Biochemist: How does a nanobody grip a mostly helical surface where small, nonpolar side chains lie between charges of both signs?

Structural biologist: That is the problem posed by our target, a BolA-like protein from unclassified Gammaproteobacteria. Structures and outcomes alike are computed here, with no lab measurement behind them.

Biochemist: The target sequence is MSQPASNEEAKALLEQALPNAEITVNGDGYKYEAIVVSEEFEGMNTLQRHKTVYAALGELITGGALHALSIKAKTPEEVA

The starting nanobody is EVQLVESGGGLVQAGGSLRLSCVASGITSGLDFVAWYRQPPGNERDWVATIYRRVTNYADSVKGRFTVSRDNAKNTLYLQMNSLEPEDTATYYCWDFDRQIWGQGTLVTVSS

Computed backbone of the complex, before any changes:
């Protein structure tokens, strides 16, 4: 039985993979939202951006600790 | 039809190294979003490592010992396994997230 992921744990993994990103993780242990603003997403479509986030989260995704994740992945220009 | 075939498994002494390969055939584009899993004898299949573009991530039990990489020109996914322990004994599978297919598996046995 997987334990719910902490918001800090998810944020740390994303920061490690995307060191210049602005990252917010909101979650109540049941549903989560990751807001990631990074220049790394320049030139990526939505699917590529989501794959980047999934790969960075690793076992939190594959192990089920971070289920029901909503992703908002934008470049800095897109949020300005 | 896309098929994934793992190779490089075998018997190795504890402390040794192995390099696994997963070759994709029947595709015109390379492997993109891929992972290694392993299934110890009598147990569930466990996640080992994921790679997408330049992002990699590893299970805690293999961090610092295993390295995932890929060569899209050869449609090949690699897993370099160093400092092997008996607990690493398992059948190792590659997984293609985009195509939702498994490889056939390659057996790794680590003896003490």
């Amino acid at each position: 039985m997987s334990q719910p992921a902490s918001n800090e744990e998810a944020k740390a993994l994303l920061e490690q993979a995307l060191p210049n990103a602005e990252i917010t993780v909101n979650g109540d242990g049941y549903k989560y939202e990751a807001i990631v603003v990074s220049e790394e997403f320049e030139g990526m479509n939505t699917l590529q951006r989501h794959k980047t986030v999934y790969a960075a989260l690793g076992e939190l995704i594959t192990g089920g600790a971070l289920h029901a994740l909503s992703i908002k992945a934008k470049t800095p220009e897109e949020v300005a | 039809e896309v098929q994934l075939v793992e190779s490089g498994g075998g018997l190795v002494q504890a402390g040794g190294s192995l390099r696994l390969s997963c070759v994709a055939s029947g595709i015109t584009s390379g492997l993109d979003f891929v992972a290694w899993y392993r299934q110890p004898p009598g147990n569930e299949r466990d996640w080992v490592a994921t790679i997408y573009r330049r992002v990699t991530n590893y299970a805690d039990s293999v961090k610092g010992r295993f390295t995932v990489s890929r060569d899209n020109a050869k449609n090949t996914l690699y897993l370099q396994m160093n400092s092997l322990e008996p607990e690493d004994t398992a059948t190792y599978y590659c997984w293609d997230f985009d195509r939702q297919i498994w490889g056939q598996g390659t057996l790794v046995t680590v003896s003490s």

Numbering is sequential along each chain, with no antibody scheme. Mutations are always in the binder, and each mutant is compared with the parent, the best design so far. What about D to S at position 32 with Y to N at position 52?

Structural biologist: D32 in CDR1 grazes target K51, while Y52 in CDR2 lies against target Q48, K51 and T52. The mutant ranks lower. It has no reliable bound arrangement; losing the broad ring may matter, but the two mutations cannot be separated.

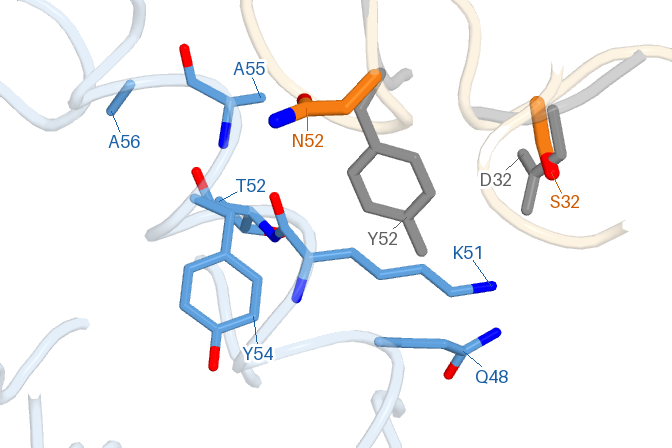
Y52N and D32S overlaid on the parent's pose near target Q48, K51 and T52, with old side chains gray, new ones orange and target residues blue. Here and below, any dashes link polar atoms that lie close in one sampled model; the text goes by what most predictions agree on, which may be fewer bonds.

Biochemist: And R to F at position 53 with V to Y at position 55?

Structural biologist: Both are in CDR2, R53 resting on target M44 and V55 on target A55 and A56. This pair is predicted to bind worse. Its placement is uncertain, and either new ring might be hard to accommodate.

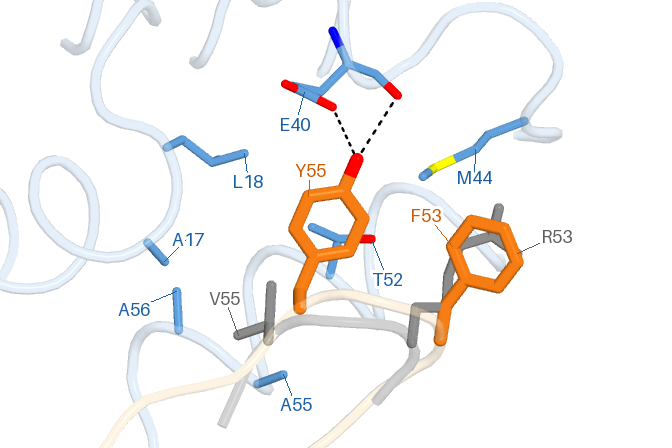
R53F and V55Y near target M44, A55 and A56.

Biochemist: Suppose R to F at position 53 comes with F to E at position 33.

Structural biologist: Besides R53's contact with target M44, that alters the CDR1 ring covering target K51, Y54 and A55. The mutant ranks far lower, without a dependable pose. Glutamate could in principle pair with lysine, but it is a poor substitute for a nonpolar face.

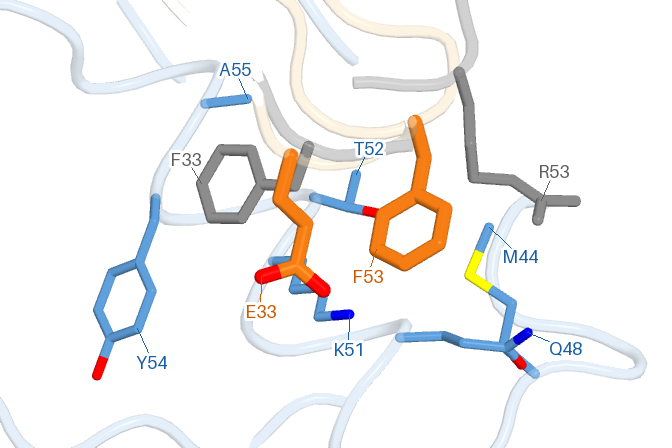
F33E and R53F overlaid on the parent's pose near target M44, K51, Y54 and A55.

Biochemist: What of Y to W at position 52 and R to M at position 53?

Structural biologist: These neighbors cover target Q48, K51, T52 and M44 between them. Replacing both is predicted to impair binding severely. No convincing complex emerges, so large, greasy side chains alone seem insufficient.

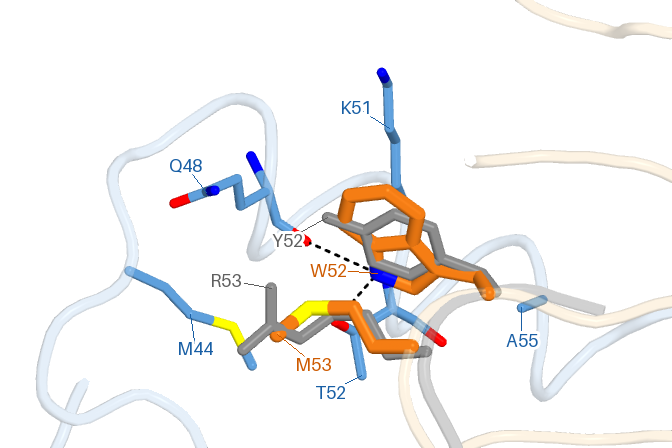
Y52W and R53M near target M44, Q48, K51 and T52.

Biochemist: How about V to I at position 55?

Structural biologist: The valine sits on target A55 and A56. Isoleucine is predicted to bind better, and this mutant becomes the parent. It keeps both contacts and also reaches target A17 and T52. The extra carbon probably fills space over these small residues while preserving valine's branching near the backbone.

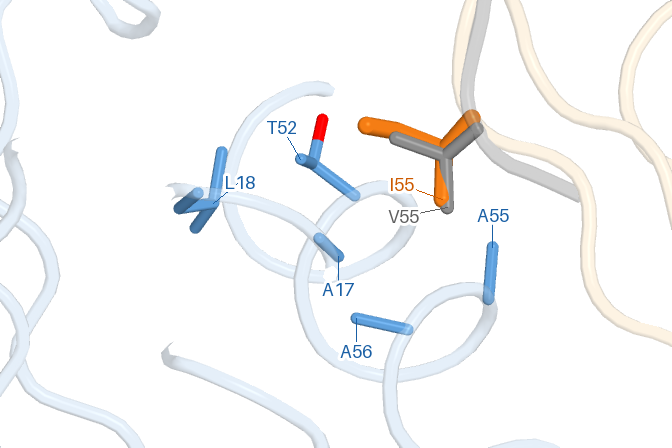
V55I near target A17, T52, A55 and A56.

Biochemist: Take R to Y at position 53 with N to Y at position 57.

Structural biologist: R53 touches target M44, and N57 in CDR2 hydrogen-bonds to the backbone of target A56 while resting on G58. The mutant ranks far below the parent. Its pose is unresolved; perhaps a tyrosine is too bulky so near the target's main chain.

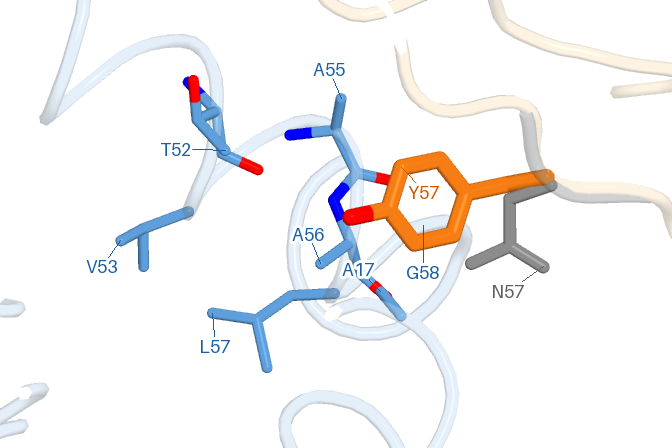
N57Y overlaid on the parent's pose near target A55, A56 and G58.

Biochemist: What happens with D to R at position 32 and D to S at position 98?

Structural biologist: In this parent, both D32 and CDR3's D98 form salt bridges with target K51. The mutant is predicted to bind much worse. No trustworthy pose remains, plausibly because the lysine loses two negative partners and faces a positive one.

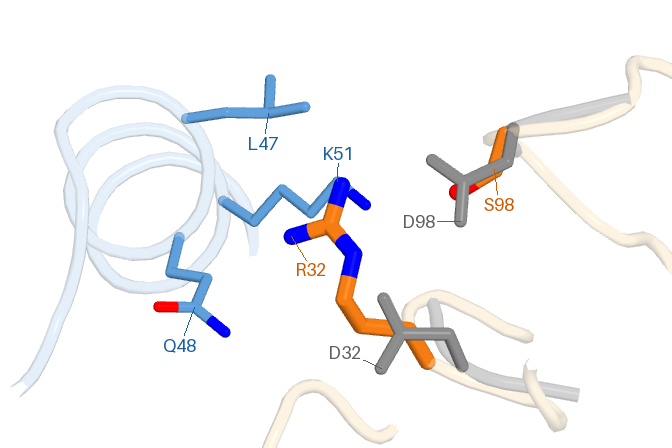
D32R and D98S overlaid on the parent's pose near target Q48 and K51.

Biochemist: And Y to G at position 52 alone?

Structural biologist: That removes the ring spanning target Q48, K51 and T52. It ranks far lower, with no settled placement. This isolates position 52: glycine presumably forfeits the packing and may loosen the loop too.

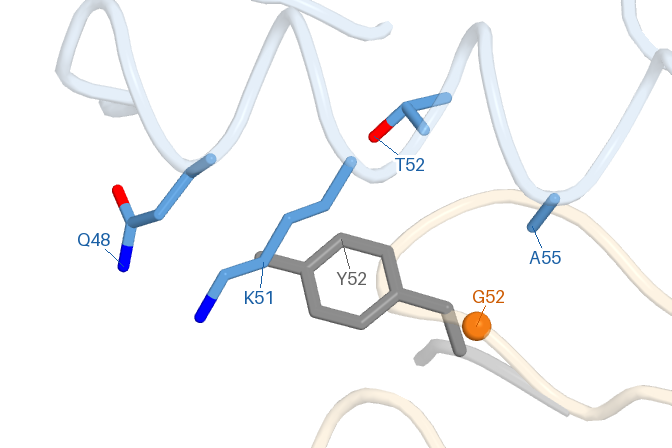
Y52G overlaid on the parent's pose near target Q48, K51 and T52.

Biochemist: Consider Y to F at position 52 with R to D at position 54.

Structural biologist: Y52 has those same partners, and R54 in CDR2 lies against target E40, forming a salt bridge. Together the mutations are predicted to impair binding greatly. The pose is uncertain. Aspartate could repel E40, so I cannot tell whether the missing hydroxyl matters.

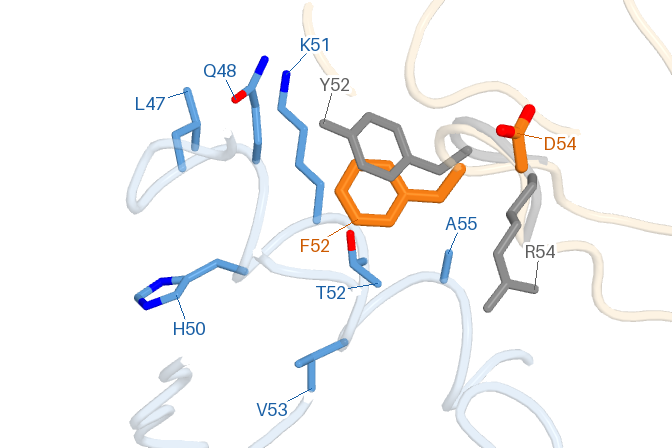
Y52F and R54D overlaid on the parent's pose near target Q48, K51 and T52.

Biochemist: What about R to G at position 53 with I to V at position 55?

Structural biologist: R53 contacts target M44, and I55 contacts target A17, T52, A55 and A56. This mutant ranks much lower and cannot be placed reliably. Both mutations trim side chains, probably costing packing at two spots.

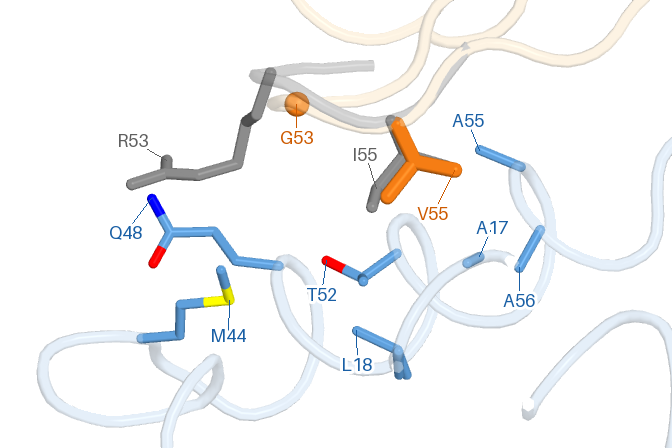
R53G and I55V overlaid on the parent's pose near target A17, M44, T52 and A55.

Biochemist: And N to S at position 57 with A to K at position 59?

Structural biologist: N57 bonds to the backbone of target A56 and touches G58, while binder A59, also in CDR2, has no consistent partner. The pair is predicted to improve binding and is carried forward. S57 hydrogen-bonds to the backbone of target A55, and K59 forms a salt bridge with target E59.

Those bonds seem to outweigh some costs: binder D46 now lies near the like-charged target E59, D32 loses its bridge to target K51, and F33 leaves target Y54. Neither mutation can take sole credit.

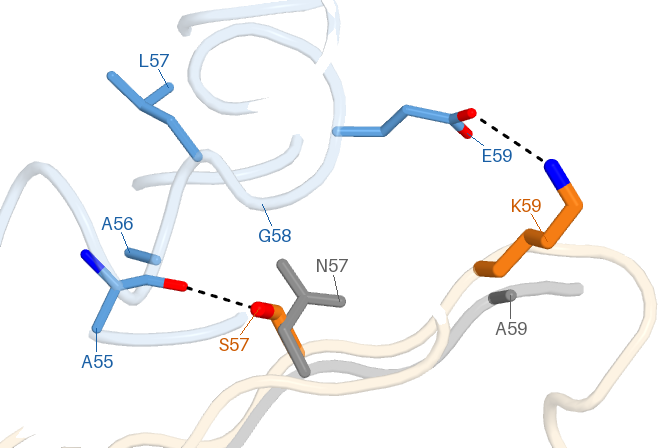
N57S and A59K near target A55, A56, G58 and E59.

Biochemist: How do Y to K at position 52 and I to L at position 55 fare?

Structural biologist: The old residues meet at target T52, with Y52 also on Q48 and K51, and I55 on A17, A55 and A56. The mutant is predicted to bind far worse. With no credible pose, I can only suspect repulsion from target K51 or a poorer fit from leucine's different branching.

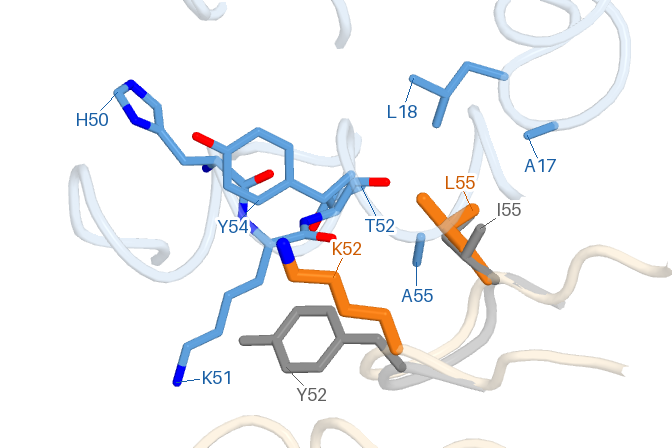
Y52K and I55L overlaid on the parent's pose near target A17, K51, T52 and A55.

Biochemist: What does Y to N at position 52 do by itself?

Structural biologist: It again replaces the ring on target Q48, K51 and T52, and the mutant ranks far lower. No firm arrangement is found. A small amide can make hydrogen bonds but probably cannot cover the same area.

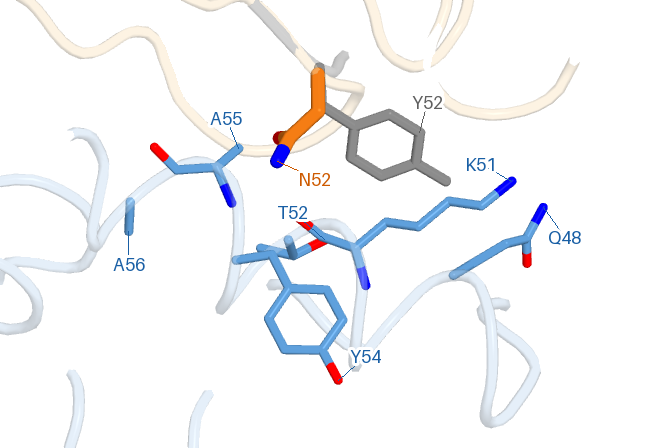
Y52N overlaid on the parent's pose near target Q48, K51 and T52.

Biochemist: Then I to V at position 55 with K to A at position 59?

Structural biologist: I55 covers target A17, T52, A55 and A56, and K59 pairs with target E59. Reverting both is predicted to impair binding heavily. Valine loses A17 and alanine only brushes E59, although binder D46 is no longer near that glutamate. S57 remains, so it apparently cannot sustain the gains alone.

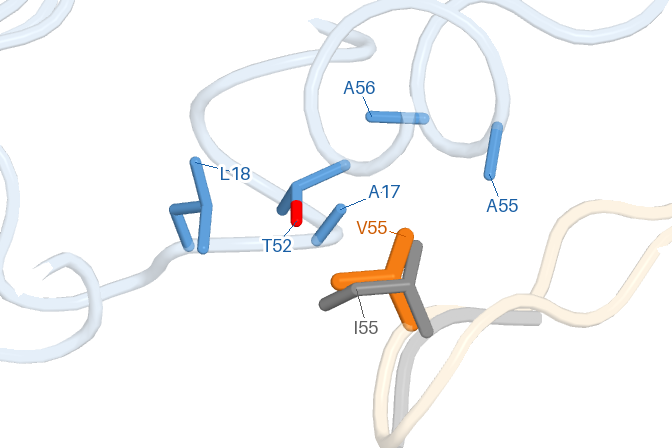
I55V near target A17, T52, A55 and A56.

Biochemist: And F to P at position 33?

Structural biologist: F33 now rests on target K51 and A55. Proline ranks far lower, leaving the pose in doubt. It lacks the ring's reach and may also distort the binder's backbone.

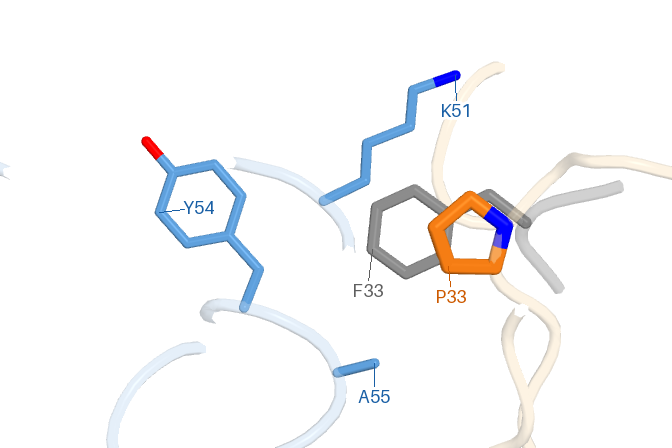
F33P near target K51, Y54 and A55.

Biochemist: What about S to G at position 57 with D to E at position 98?

Structural biologist: S57 bonds to the backbone of target A55, and D98 pairs with target K51. The mutant is predicted to bind much worse. E98 keeps the salt bridge, whereas G57 makes only glancing contact with A55. The lost hydrogen bond is the likelier cause, though the longer acid could contribute.

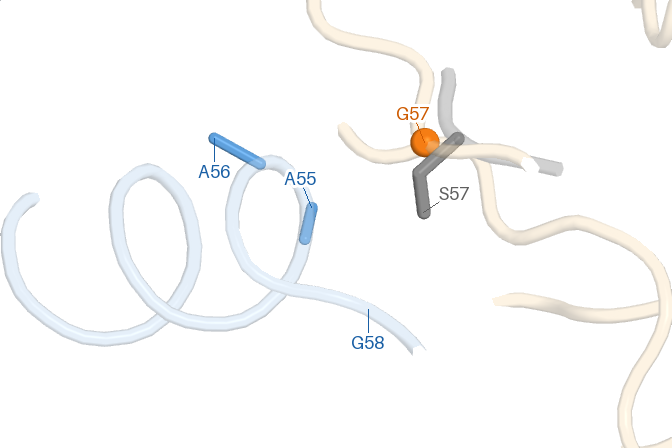
S57G near target A55, A56 and G58.

Biochemist: How does Y to L at position 52 compare?

Structural biologist: The tyrosine still lies across target Q48, K51 and T52. Leucine ranks far below it, with no dependable placement. Hydrophobicity alone seems inadequate; the flat shape, the hydroxyl or both may be needed.

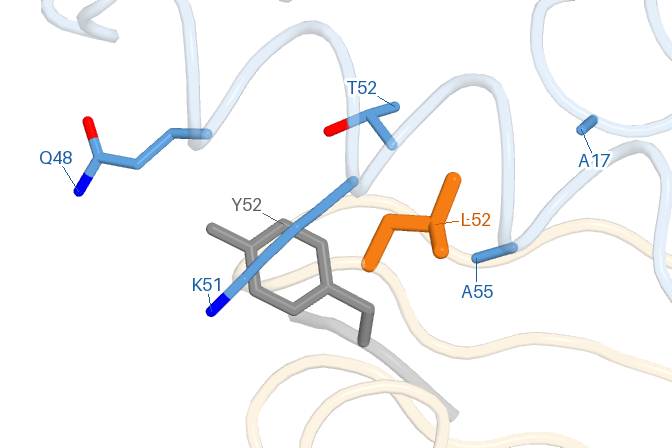
Y52L near target Q48, K51 and T52.

Biochemist: And F to Q at position 33?

Structural biologist: The ring touches target K51 and A55. Glutamine is predicted to impair binding sharply. It keeps K51 but loses A55, and binder D32 regains its bridge to K51. That bridge apparently cannot make up for an aromatic face against the lysine.

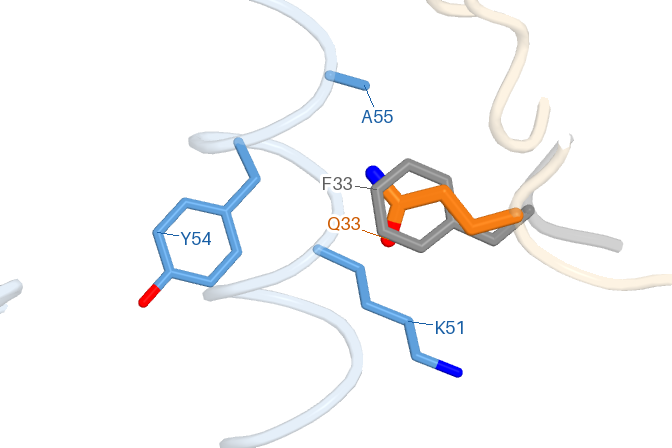
F33Q near target K51, Y54 and A55.

Biochemist: What about F to Y at position 33 with Q to R at position 100?

Structural biologist: F33 lies on target K51 and A55, while Q100 in CDR3 has no lasting target contact. This mutant ranks higher and becomes the parent. Y33 keeps K51 but loses A55, and R100 finds no steady partner. The contacts do not explain the gain, and neither mutation is isolated. Since tyrosine and glutamine both lose A55, the ring itself may be what counts.

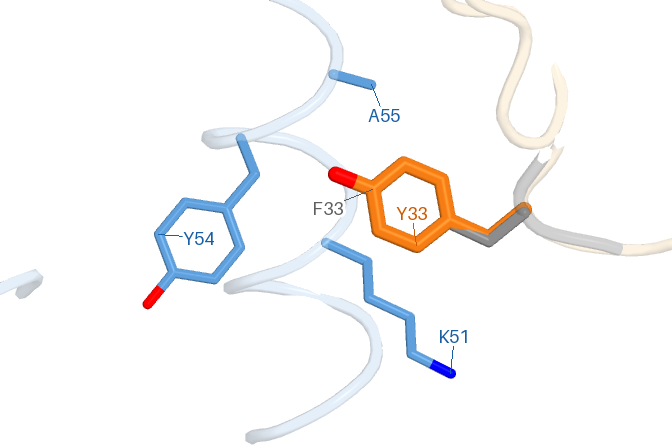
F33Y near target K51, Y54 and A55.

Biochemist: Which design is best overall?

Structural biologist: That last mutant, which carries Y33, I55, S57, K59 and R100. It is predicted to bind far better than the start, with a confidently modelled interface.

Its sequence is EVQLVESGGGLVQAGGSLRLSCVASGITSGLDYVAWYRQPPGNERDWVATIYRRITSYKDSVKGRFTVSRDNAKNTLYLQMNSLEPEDTATYYCWDFDRRIWGQGTLVTVSS

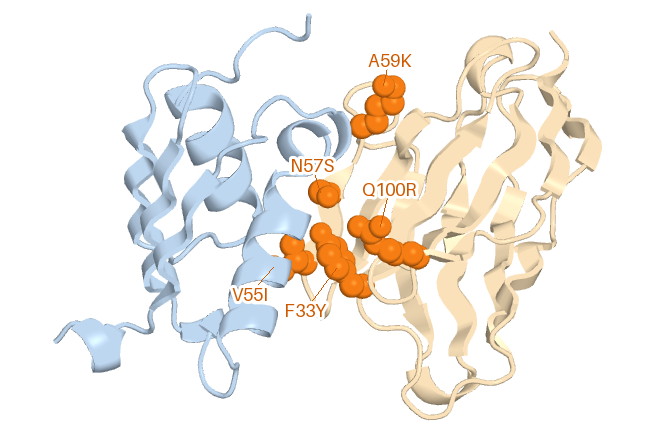
The final complex, target pale blue and binder pale orange, with side chains that differ from the start as orange spheres.

Biochemist: So what does this target want from a binder?

Structural biologist: The predictions favor aromatic rings around target K51, with tyrosine at binder position 52 and tyrosine or phenylalanine at 33. They favor isoleucine at 55 over target A17, T52, A55 and A56, and a small hydrogen-bonding residue at 57 against the target backbone. Complementary charges surround this packing: binder R54 with target E40, K59 with target E59, and D98 with target K51.

Binder R53 stays on target M44, though its replacements all come with other mutations. Framework W47 on target G58, E59 and T62, and binder T50 on target A55, persist untested.

The predictions argue against removing the ring at 33 or 52. More tentatively, because the evidence comes from paired mutations, avoid tyrosine at 55 or 57, glycine at 57, and charges that match the target residue opposite.